# Editing a minibinder against the VapC endonuclease

The surface this binder covered was a stretch of helices and flanking loops on VapC, a tRNA(fMet)-specific endonuclease from Armatimonas. It offered an aromatic patch, several arginines and a polar rim. The 90-residue binder met it mainly with its second and fifth helices.

Target sequence: MYLLDTNHLSQLQRRGPAQEYLSARLEQVPSEQVATAIVCLEEEFRGWMSYLASLRSVEAHVQAYQRLQTLLENFNSLTVLPFDQTALDIFQELWLRRIRVSTMDLKIAAIALATDATLLTQNTGDFSRIAEHAPMLRFTDWTVMP

Starting binder: MNEYEEFVELFEKAKKDGDKSLMKVIIYDFEDRLSDGEFDSEVIDELQDEENMSLIEKYFKEAGLGESSLKNFKVVLKKAVIELKIKKEN

A model of the two together, with the target as the first chain:
């Protein structure tokens, strides 16, 4: 199973070389093996709520809500992995290690470990630090040239 | 105030607030508008300026976006520059 982080999910929705490399790799994987995490939905929605609140014209809301609706449709088309008790237990063990990474990165790593998924991320530096404490964590960047 | 100056103002406010999720949305919204051909030659010329591009590179890093995301933005910009040149010659 492959777990798309927020940046990989966003790149899949764009146009360009990063999207093309990612799509080419995902085409070789059964669709039921491609997932994202509920915490990635939280991150995307938080940004969109702040963005909507920042708009000064009602006319700008039409396009903004359309993009938000597209975001919802994209999540509905994917398996969304939960932050469950297994992920919580792993997260708490990693939290105690005081690794210099974000809480969001720790939650994503915990979900990947709980589901035995390979994490797809551009942030290989932070996840390398997590992997020093959880060597079973697999991660790679599929937005780069092979 | 043109769209590039609006982008900078919005990003700097999000950065001051520490709102990384908003920083990403601001970048992706700007990239989408660039890709859709929404900007005129004034904005495209500002994006080609070395100091402005250096600032955008810092913004991508501050938003937690990787090098492949920045390269993708530069490809989008290159396509927009080419489309403007074709439009002027026709």
């Amino acid at each position: 199973m492959y777990l798309l982080d927020t940046n990989h999910l966003s790149q899949l929705q764009r146009r360009g070389p990063a999207q093309e490399y990612l799509s080419a790799r995902l085409e070789q994987v059964p669709s039921e093996q491609v997932a994202t995490a509920i915490v990635c939905l939280e991150e995307e929605f938080r940004g969109w709520m702040s963005y909507l609140a920042s708009l000064r014209s009602v006319e700008a809301h039409v396009q903004a809500y359309q993009r938000l609706q597209t975001l919802l449709e994209n999540f509905n088309s994917l398996t969304v992995l939960p932050f469950d008790q297994t992920a919580l237990d792993i997260f708490q063990e990693l939290w105690l290690r005081r690794i210099r990474v974000s809480t969001m990165d720790l939650k994503i790593a915990a979900i990947a470990l709980a589901t035995d998924a390979t994490l797809l991320t551009q942030n290989t530096g932070d996840f390398s630090r997590i992997a020093e404490h959880a060597p079973m964590l697999r991660f790679t960047d599929w937005t780069v040239m092979p | 105030m043109n769209e590039y100056e609006e982008f900078v103002e919005l990003f700097e406010k999000a950065k001051k607030d520490g709102d990384k999720s908003l920083m990403k949305v601001i970048i992706y919204d700007f990239e989408d508008r660039l890709s859709d051909g929404e900007f005129d030659s004034e904005v495209i010329d500002e994006l080609q300026d070395e100091e402005n591009m250096s600032l955008i590179e810092k913004y991508f890093k501050e938003a937690g976006l990787g090098e492949s995301s920045l390269k993708n933005f530069k490809v989008v910009l290159k396509k927009a520059v080419i489309e403007l040149k074709i439009k002027k010659e026709n």

Every structure and binding effect here was computed, and none was measured. Each candidate was made from the running best, initially the starting binder, and compared with it.

## 1. Binder Ser68

Aspartate in place of Ser68 was predicted to weaken binding. From helix 5, the serine had hydrogen-bonded to the target's Gln122 and Thr143. Aspartate lost both bonds and, although it touched the target's Val144, sat near the target's Asp141, where like charges probably repelled.

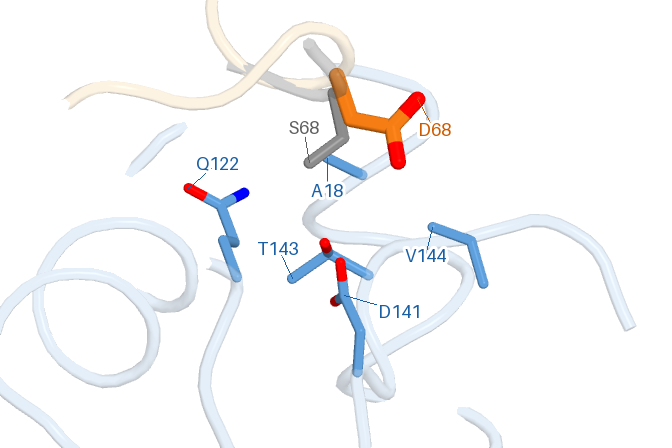
Aspartate in place of Ser68 near Gln122, Asp141 and Thr143, with the old side chain gray, the new one orange and target residues blue. These views use one predicted model apiece and draw its polar contacts as dashes; some don't hold up in repeat predictions, and the text doesn't count them.

## 2. Binder Leu65 and Asn72

Glycine in place of Leu65, with aspartate in place of Asn72, gave a poorer predicted binder. Loop position 65 hardly met the target either way. Asp72 bonded to the target's Gln11 and the backbone of Ala18 and Gln19, but lost asparagine's bond to the Arg15 backbone. The binder's Ser68 also lost its original hydrogen bonds. Either edit could have been responsible.

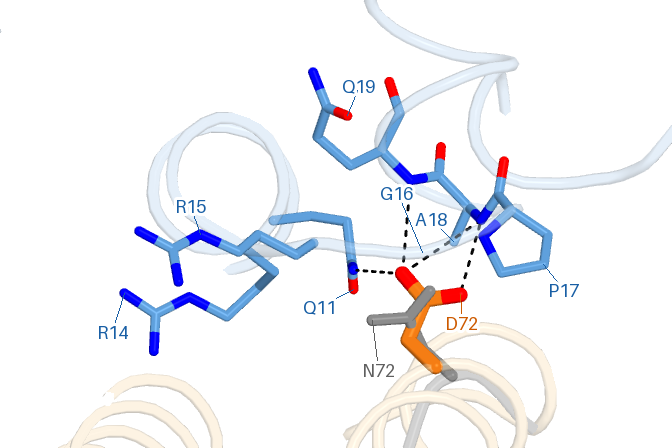
Aspartate in place of Asn72, beside the target's Gln11, Arg15, Ala18 and Gln19.

## 3. Binder Leu22 and Val25

With isoleucine in place of Leu22 and methionine in place of Val25, the binder was predicted to bind far worse. The original helix 2 pair had covered the target's Gly47, Trp48, Ser50 and Tyr51. The candidate had no reliable placement, so crowding by the longer methionine was only a guess.

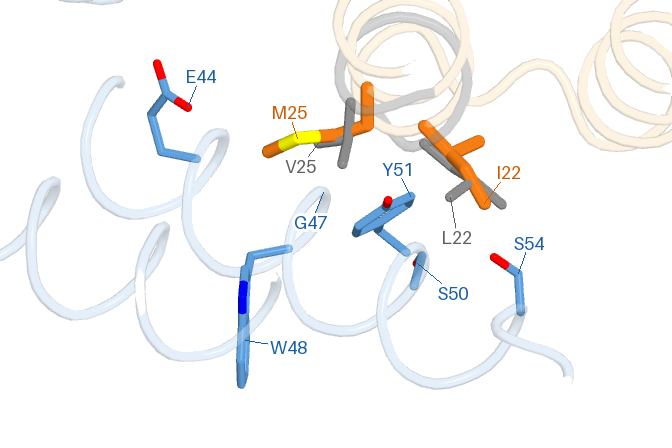
Isoleucine and methionine in place of Leu22 and Val25, near the target's Gly47, Trp48 and Tyr51.

## 4. Binder Tyr28 and Asn72

Glutamate in place of Tyr28 and tyrosine in place of Asn72 were together predicted to be deleterious. Tyr28 had rested against the target's Ser10 and Arg14, while Asn72 had bonded to the target's backbone. The new binding arrangement was too uncertain to interpret.

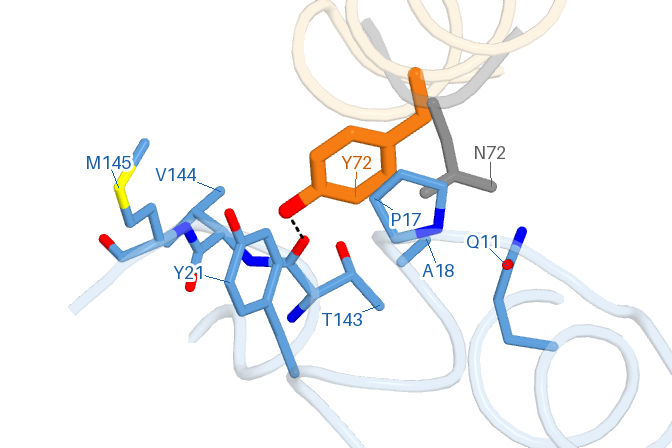
Tyrosine in place of Asn72, near the target's Gln11, Pro17 and Ala18.

## 5. Binder Asp36

Asparagine in place of Asp36 was predicted to be neutral. This helix 2 aspartate had only grazed the target's Arg15 and Arg67, so its charge apparently contributed little at this stage. Asp36 stayed.

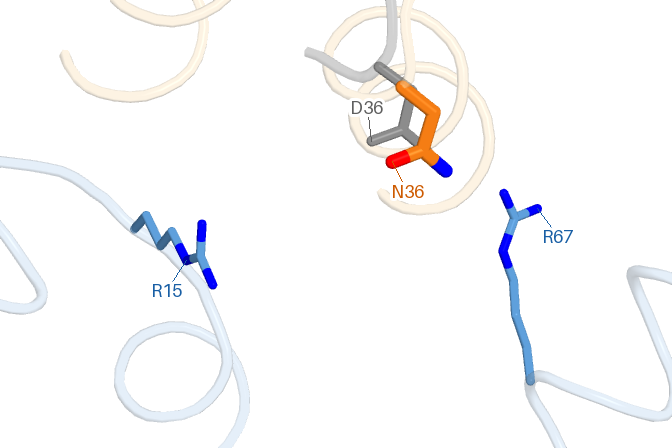
Asparagine in place of Asp36, with the target's Arg15 and Arg67.

## 6. Binder Ile26

Methionine in place of Ile26 left predicted binding about the same. Both side chains lay against the target's Tyr51, suggesting that either hydrophobic shape could cover the ring. The edit was not kept.

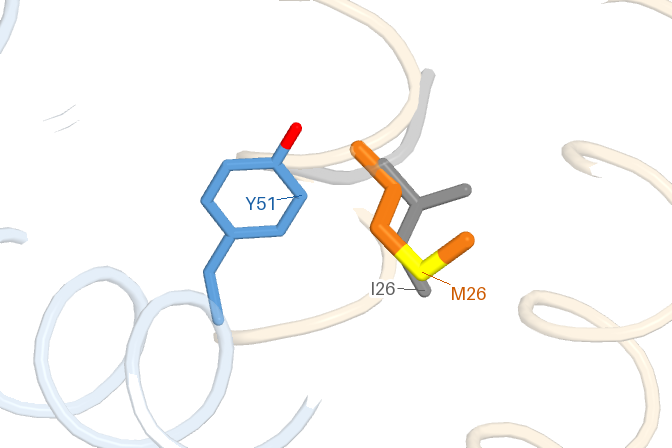
Methionine in place of Ile26, beside the target's Tyr51.

## 7. Binder Gly66

For glutamine in place of Gly66, the predicted effect was negative. The glycine's backbone bond to the target's Gln122 gave way to packing against Gln122 and Asn123. The binder's Gly64 and Ser68 also lost hydrogen bonds, so the loop may have needed glycine's conformational freedom.

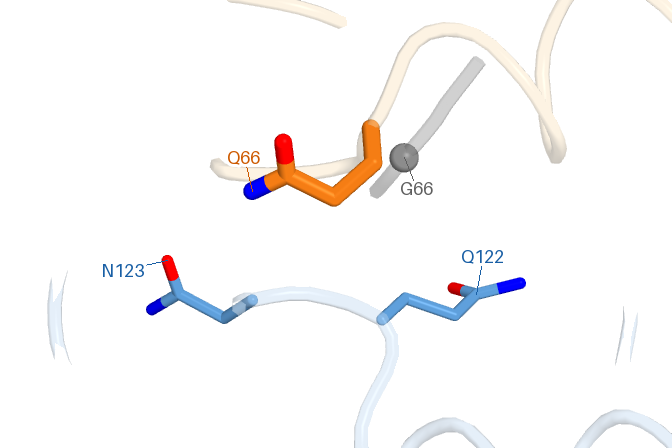
Glutamine in place of Gly66, with the target's Gln122 and Asn123.

## 8. Binder Leu65

Methionine in place of Leu65 made no appreciable difference to predicted binding. Both residues merely brushed the target's Asn7 and Gln122, leaving little to gain from a hydrophobic swap. Leucine remained.

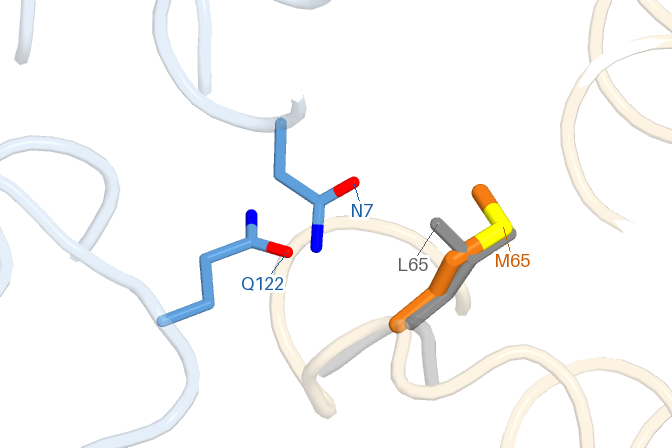
Methionine in place of Leu65, near the target's Asn7 and Gln122.

## 9. Binder Glu38

Leucine in place of Glu38 was also predicted to be neutral. Charged or hydrophobic, this loop residue scarcely reached the target's Gln63, and the running best was unchanged.

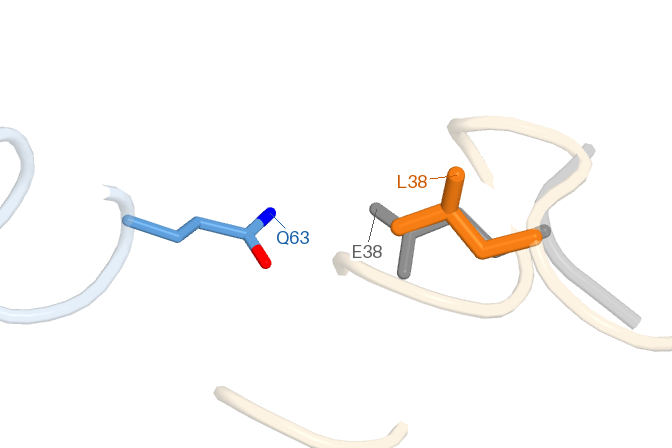
Leucine in place of Glu38, near the target's Gln63.

## 10. Binder Lys24

Asparagine in place of Lys24 was predicted to bind worse. Reaching from helix 2, lysine had formed a salt bridge with the target's Glu43 and a hydrogen bond with its Asn7. Asparagine made neither, presumably for lack of length and charge.

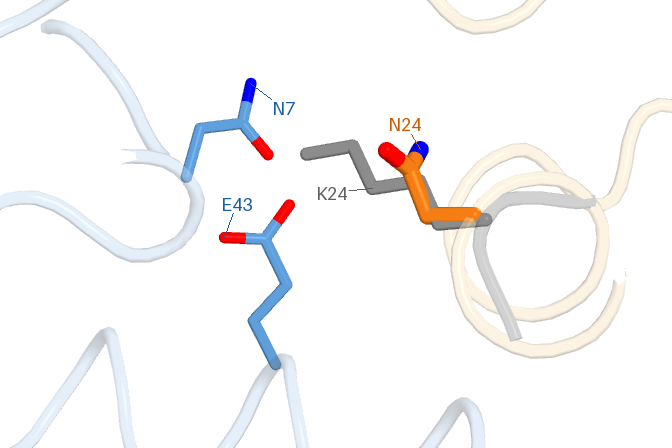
Asparagine in place of Lys24, with the target's Asn7 and Glu43.

## 11. Binder Asp29

Glutamate in place of Asp29 was predicted to strengthen binding. It kept the salt bridge to the target's Arg67 and gave up a hydrogen bond to Tyr51, but now packed against the target's Trp48 and Arg67 as well as Tyr51. The extra methylene probably let one residue supply both charge and nonpolar contact. This candidate became the running best.

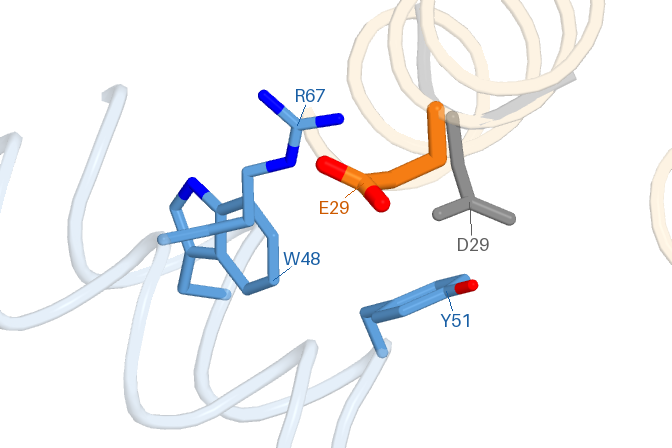
Glutamate in place of Asp29, among the target's Trp48, Tyr51 and Arg67.

## 12. Binder Ser35

Alanine in place of Ser35 produced a better predicted binder and was carried forward. It removed a hydrogen bond to the target's Arg15 and added nothing, so the contacts did not explain the gain. Alanine's preference for helices may have steadied helix 2.

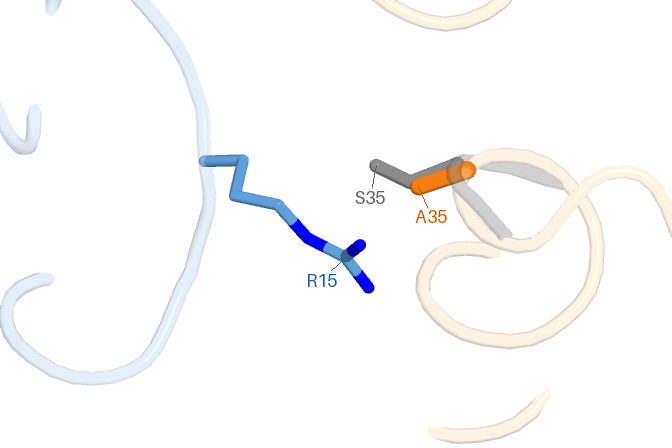
Alanine in place of Ser35, beside the target's Arg15.

## 13. Binder Leu22 and Val25

Proline in place of both Leu22 and Val25 had a positive predicted effect. Pro22 still met the target's Ser50 and Tyr51, and Pro25 its Gly47, Trp48 and Tyr51. The binder's Ser21 took over from Asp19 in bonding to the target's Ser50, while the binder's Tyr28 and Glu31 gained a backbone bond and a salt bridge, respectively, with the target's Arg14.

Proline often disrupts helices, but near the start of helix 2 these compact rings may have allowed a closer fit. Both joined the running best, their separate contributions unknown.

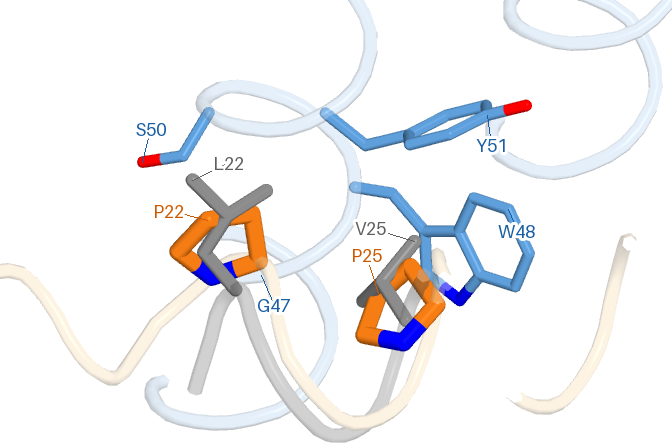
Prolines in place of Leu22 and Val25, against the target's Gly47, Trp48, Ser50 and Tyr51.

## 14. Binder Ser68

Aspartate in place of Ser68, now on the updated binder, was predicted to bind far worse. Again the hydrogen bonds to the target's Gln122 and Thr143 vanished, and the carboxylate approached the target's Asp141. Seeing this in two backgrounds supported the idea of a local charge mismatch.

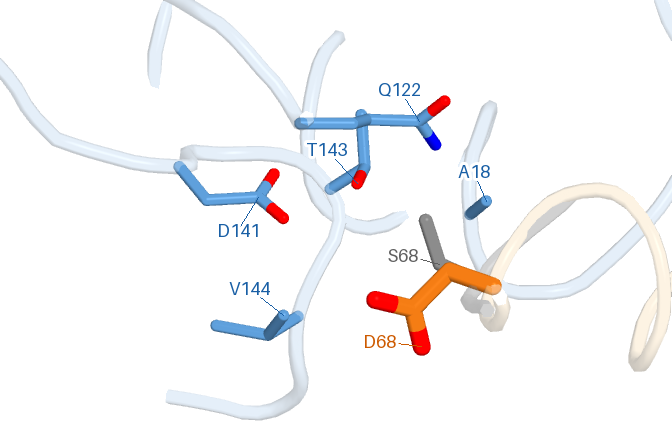
Aspartate in place of Ser68, near the target's Gln122, Asp141 and Thr143.

## 15. Binder Ser21 and Glu29

Aspartate in place of Ser21, with lysine in place of Glu29, was predicted to be strongly deleterious. Ser21 had bonded to the target's Ser50, and Glu29 had paired with its Arg67. Lysine could plausibly repel that arginine, but no dependable bound structure emerged and neither edit was tested alone.

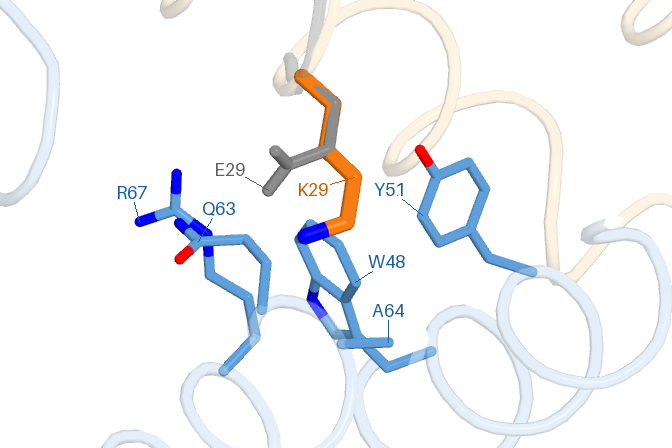
Lysine in place of Glu29, laid onto the earlier design's pose near the target's Trp48, Tyr51 and Arg67.

## 16. Binder Pro25

Histidine in place of Pro25 gave a much poorer predicted binder. It added hydrogen bonds to the target's Glu44 and Trp48, but the binder's Lys24 switched its salt bridge from Glu43 to Glu44, and the binder's Tyr28 left the target's Ser10. The larger ring seemed to displace its neighbors.

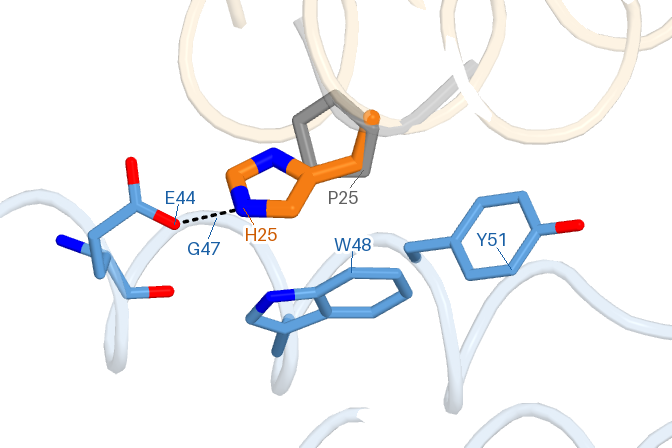
Histidine in place of Pro25, with the target's Glu44, Gly47, Trp48 and Tyr51.

## 17. Binder Glu6

Tyrosine in place of Glu6 left predicted binding essentially unchanged. The ring leaned from helix 1 onto the target's Arg56, which glutamate had hardly reached. This peripheral contact apparently added little, and Glu6 stayed.

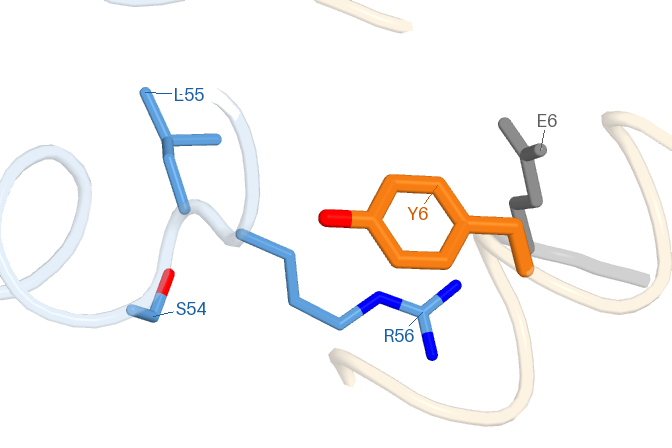
Tyrosine in place of Glu6, beside the target's Arg56.

## 18. Binder Pro25

Tyrosine in place of Pro25 was predicted to weaken binding. It retained proline's packing partners and also reached the target's Glu44, so lost contacts were not the explanation. As with histidine, the space over the target's Gly47 may have been too shallow for an aromatic ring.

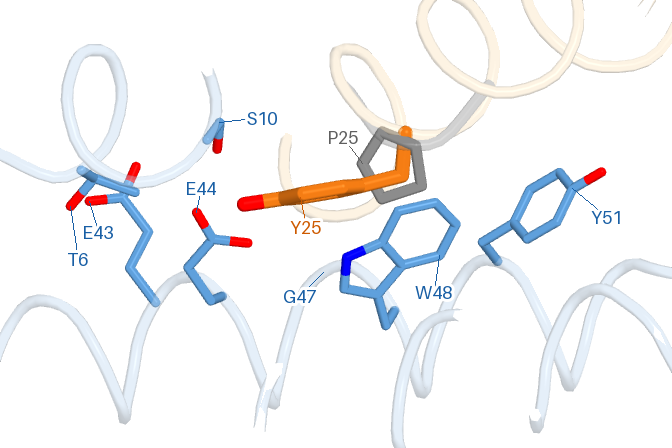
Tyrosine in place of Pro25, with the target's Glu44, Gly47, Trp48 and Tyr51.

## 19. Binder Glu31

The predicted effect of tyrosine in place of Glu31 was negative. It traded a salt bridge with the target's Arg14 for packing on that residue and a bond to the Arg15 backbone. The binder's Asp32 lost its salt bridge to Arg15, and Tyr28 its backbone bond to Arg14. This basic loop seemed better served by an acid.

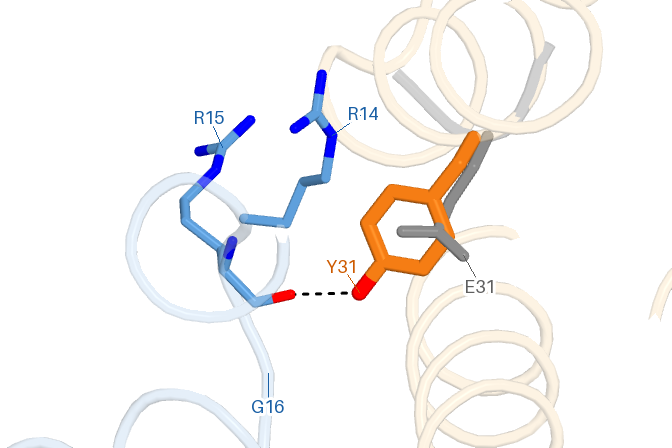
Tyrosine in place of Glu31, beside the target's Arg14 and Arg15.

## What this target wants

The overall best was candidate 13, carrying Pro22, Pro25, Glu29 and Ala35. It was predicted to bind far better than the starting design, with a confidently modelled interface.

Final binder: MNEYEEFVELFEKAKKDGDKSPMKPIIYEFEDRLADGEFDSEVIDELQDEENMSLIEKYFKEAGLGESSLKNFKVVLKKAVIELKIKKEN

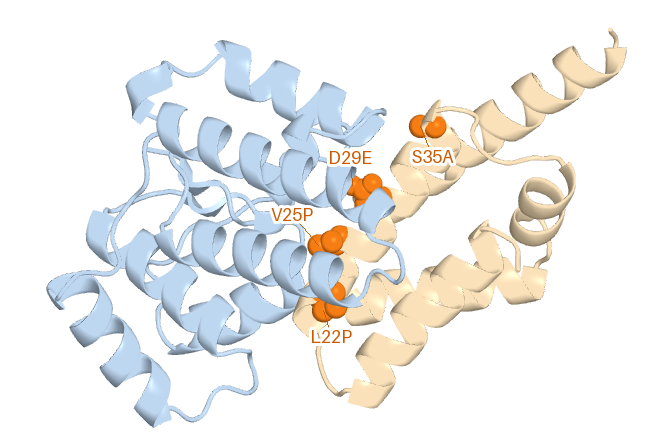
The final complex, with the target pale blue, the binder pale orange and side chains that differ from the start as orange spheres.

The predictions favored compact nonpolar residues over the target's Gly47, Trp48 and Tyr51: prolines as a pair at binder positions 22 and 25, with isoleucine or methionine at 26. Around these, they favored complementary charges with enough reach, namely the binder's Lys24 for the target's Glu43, Glu29 for Arg67 and Glu31 for Arg14. The binder's Tyr28, Asp32 and Asn72 also carried contacts, though none was tested alone, and alanine was preferred to serine at 35.

At the polar rim, the predictions favored glycine at binder position 66 and a small, uncharged hydrogen-bonding serine at 68. They argued against an acid near the target's Asp141, aromatic bulk at binder position 25, and giving up the salt bridges at 24 and 31.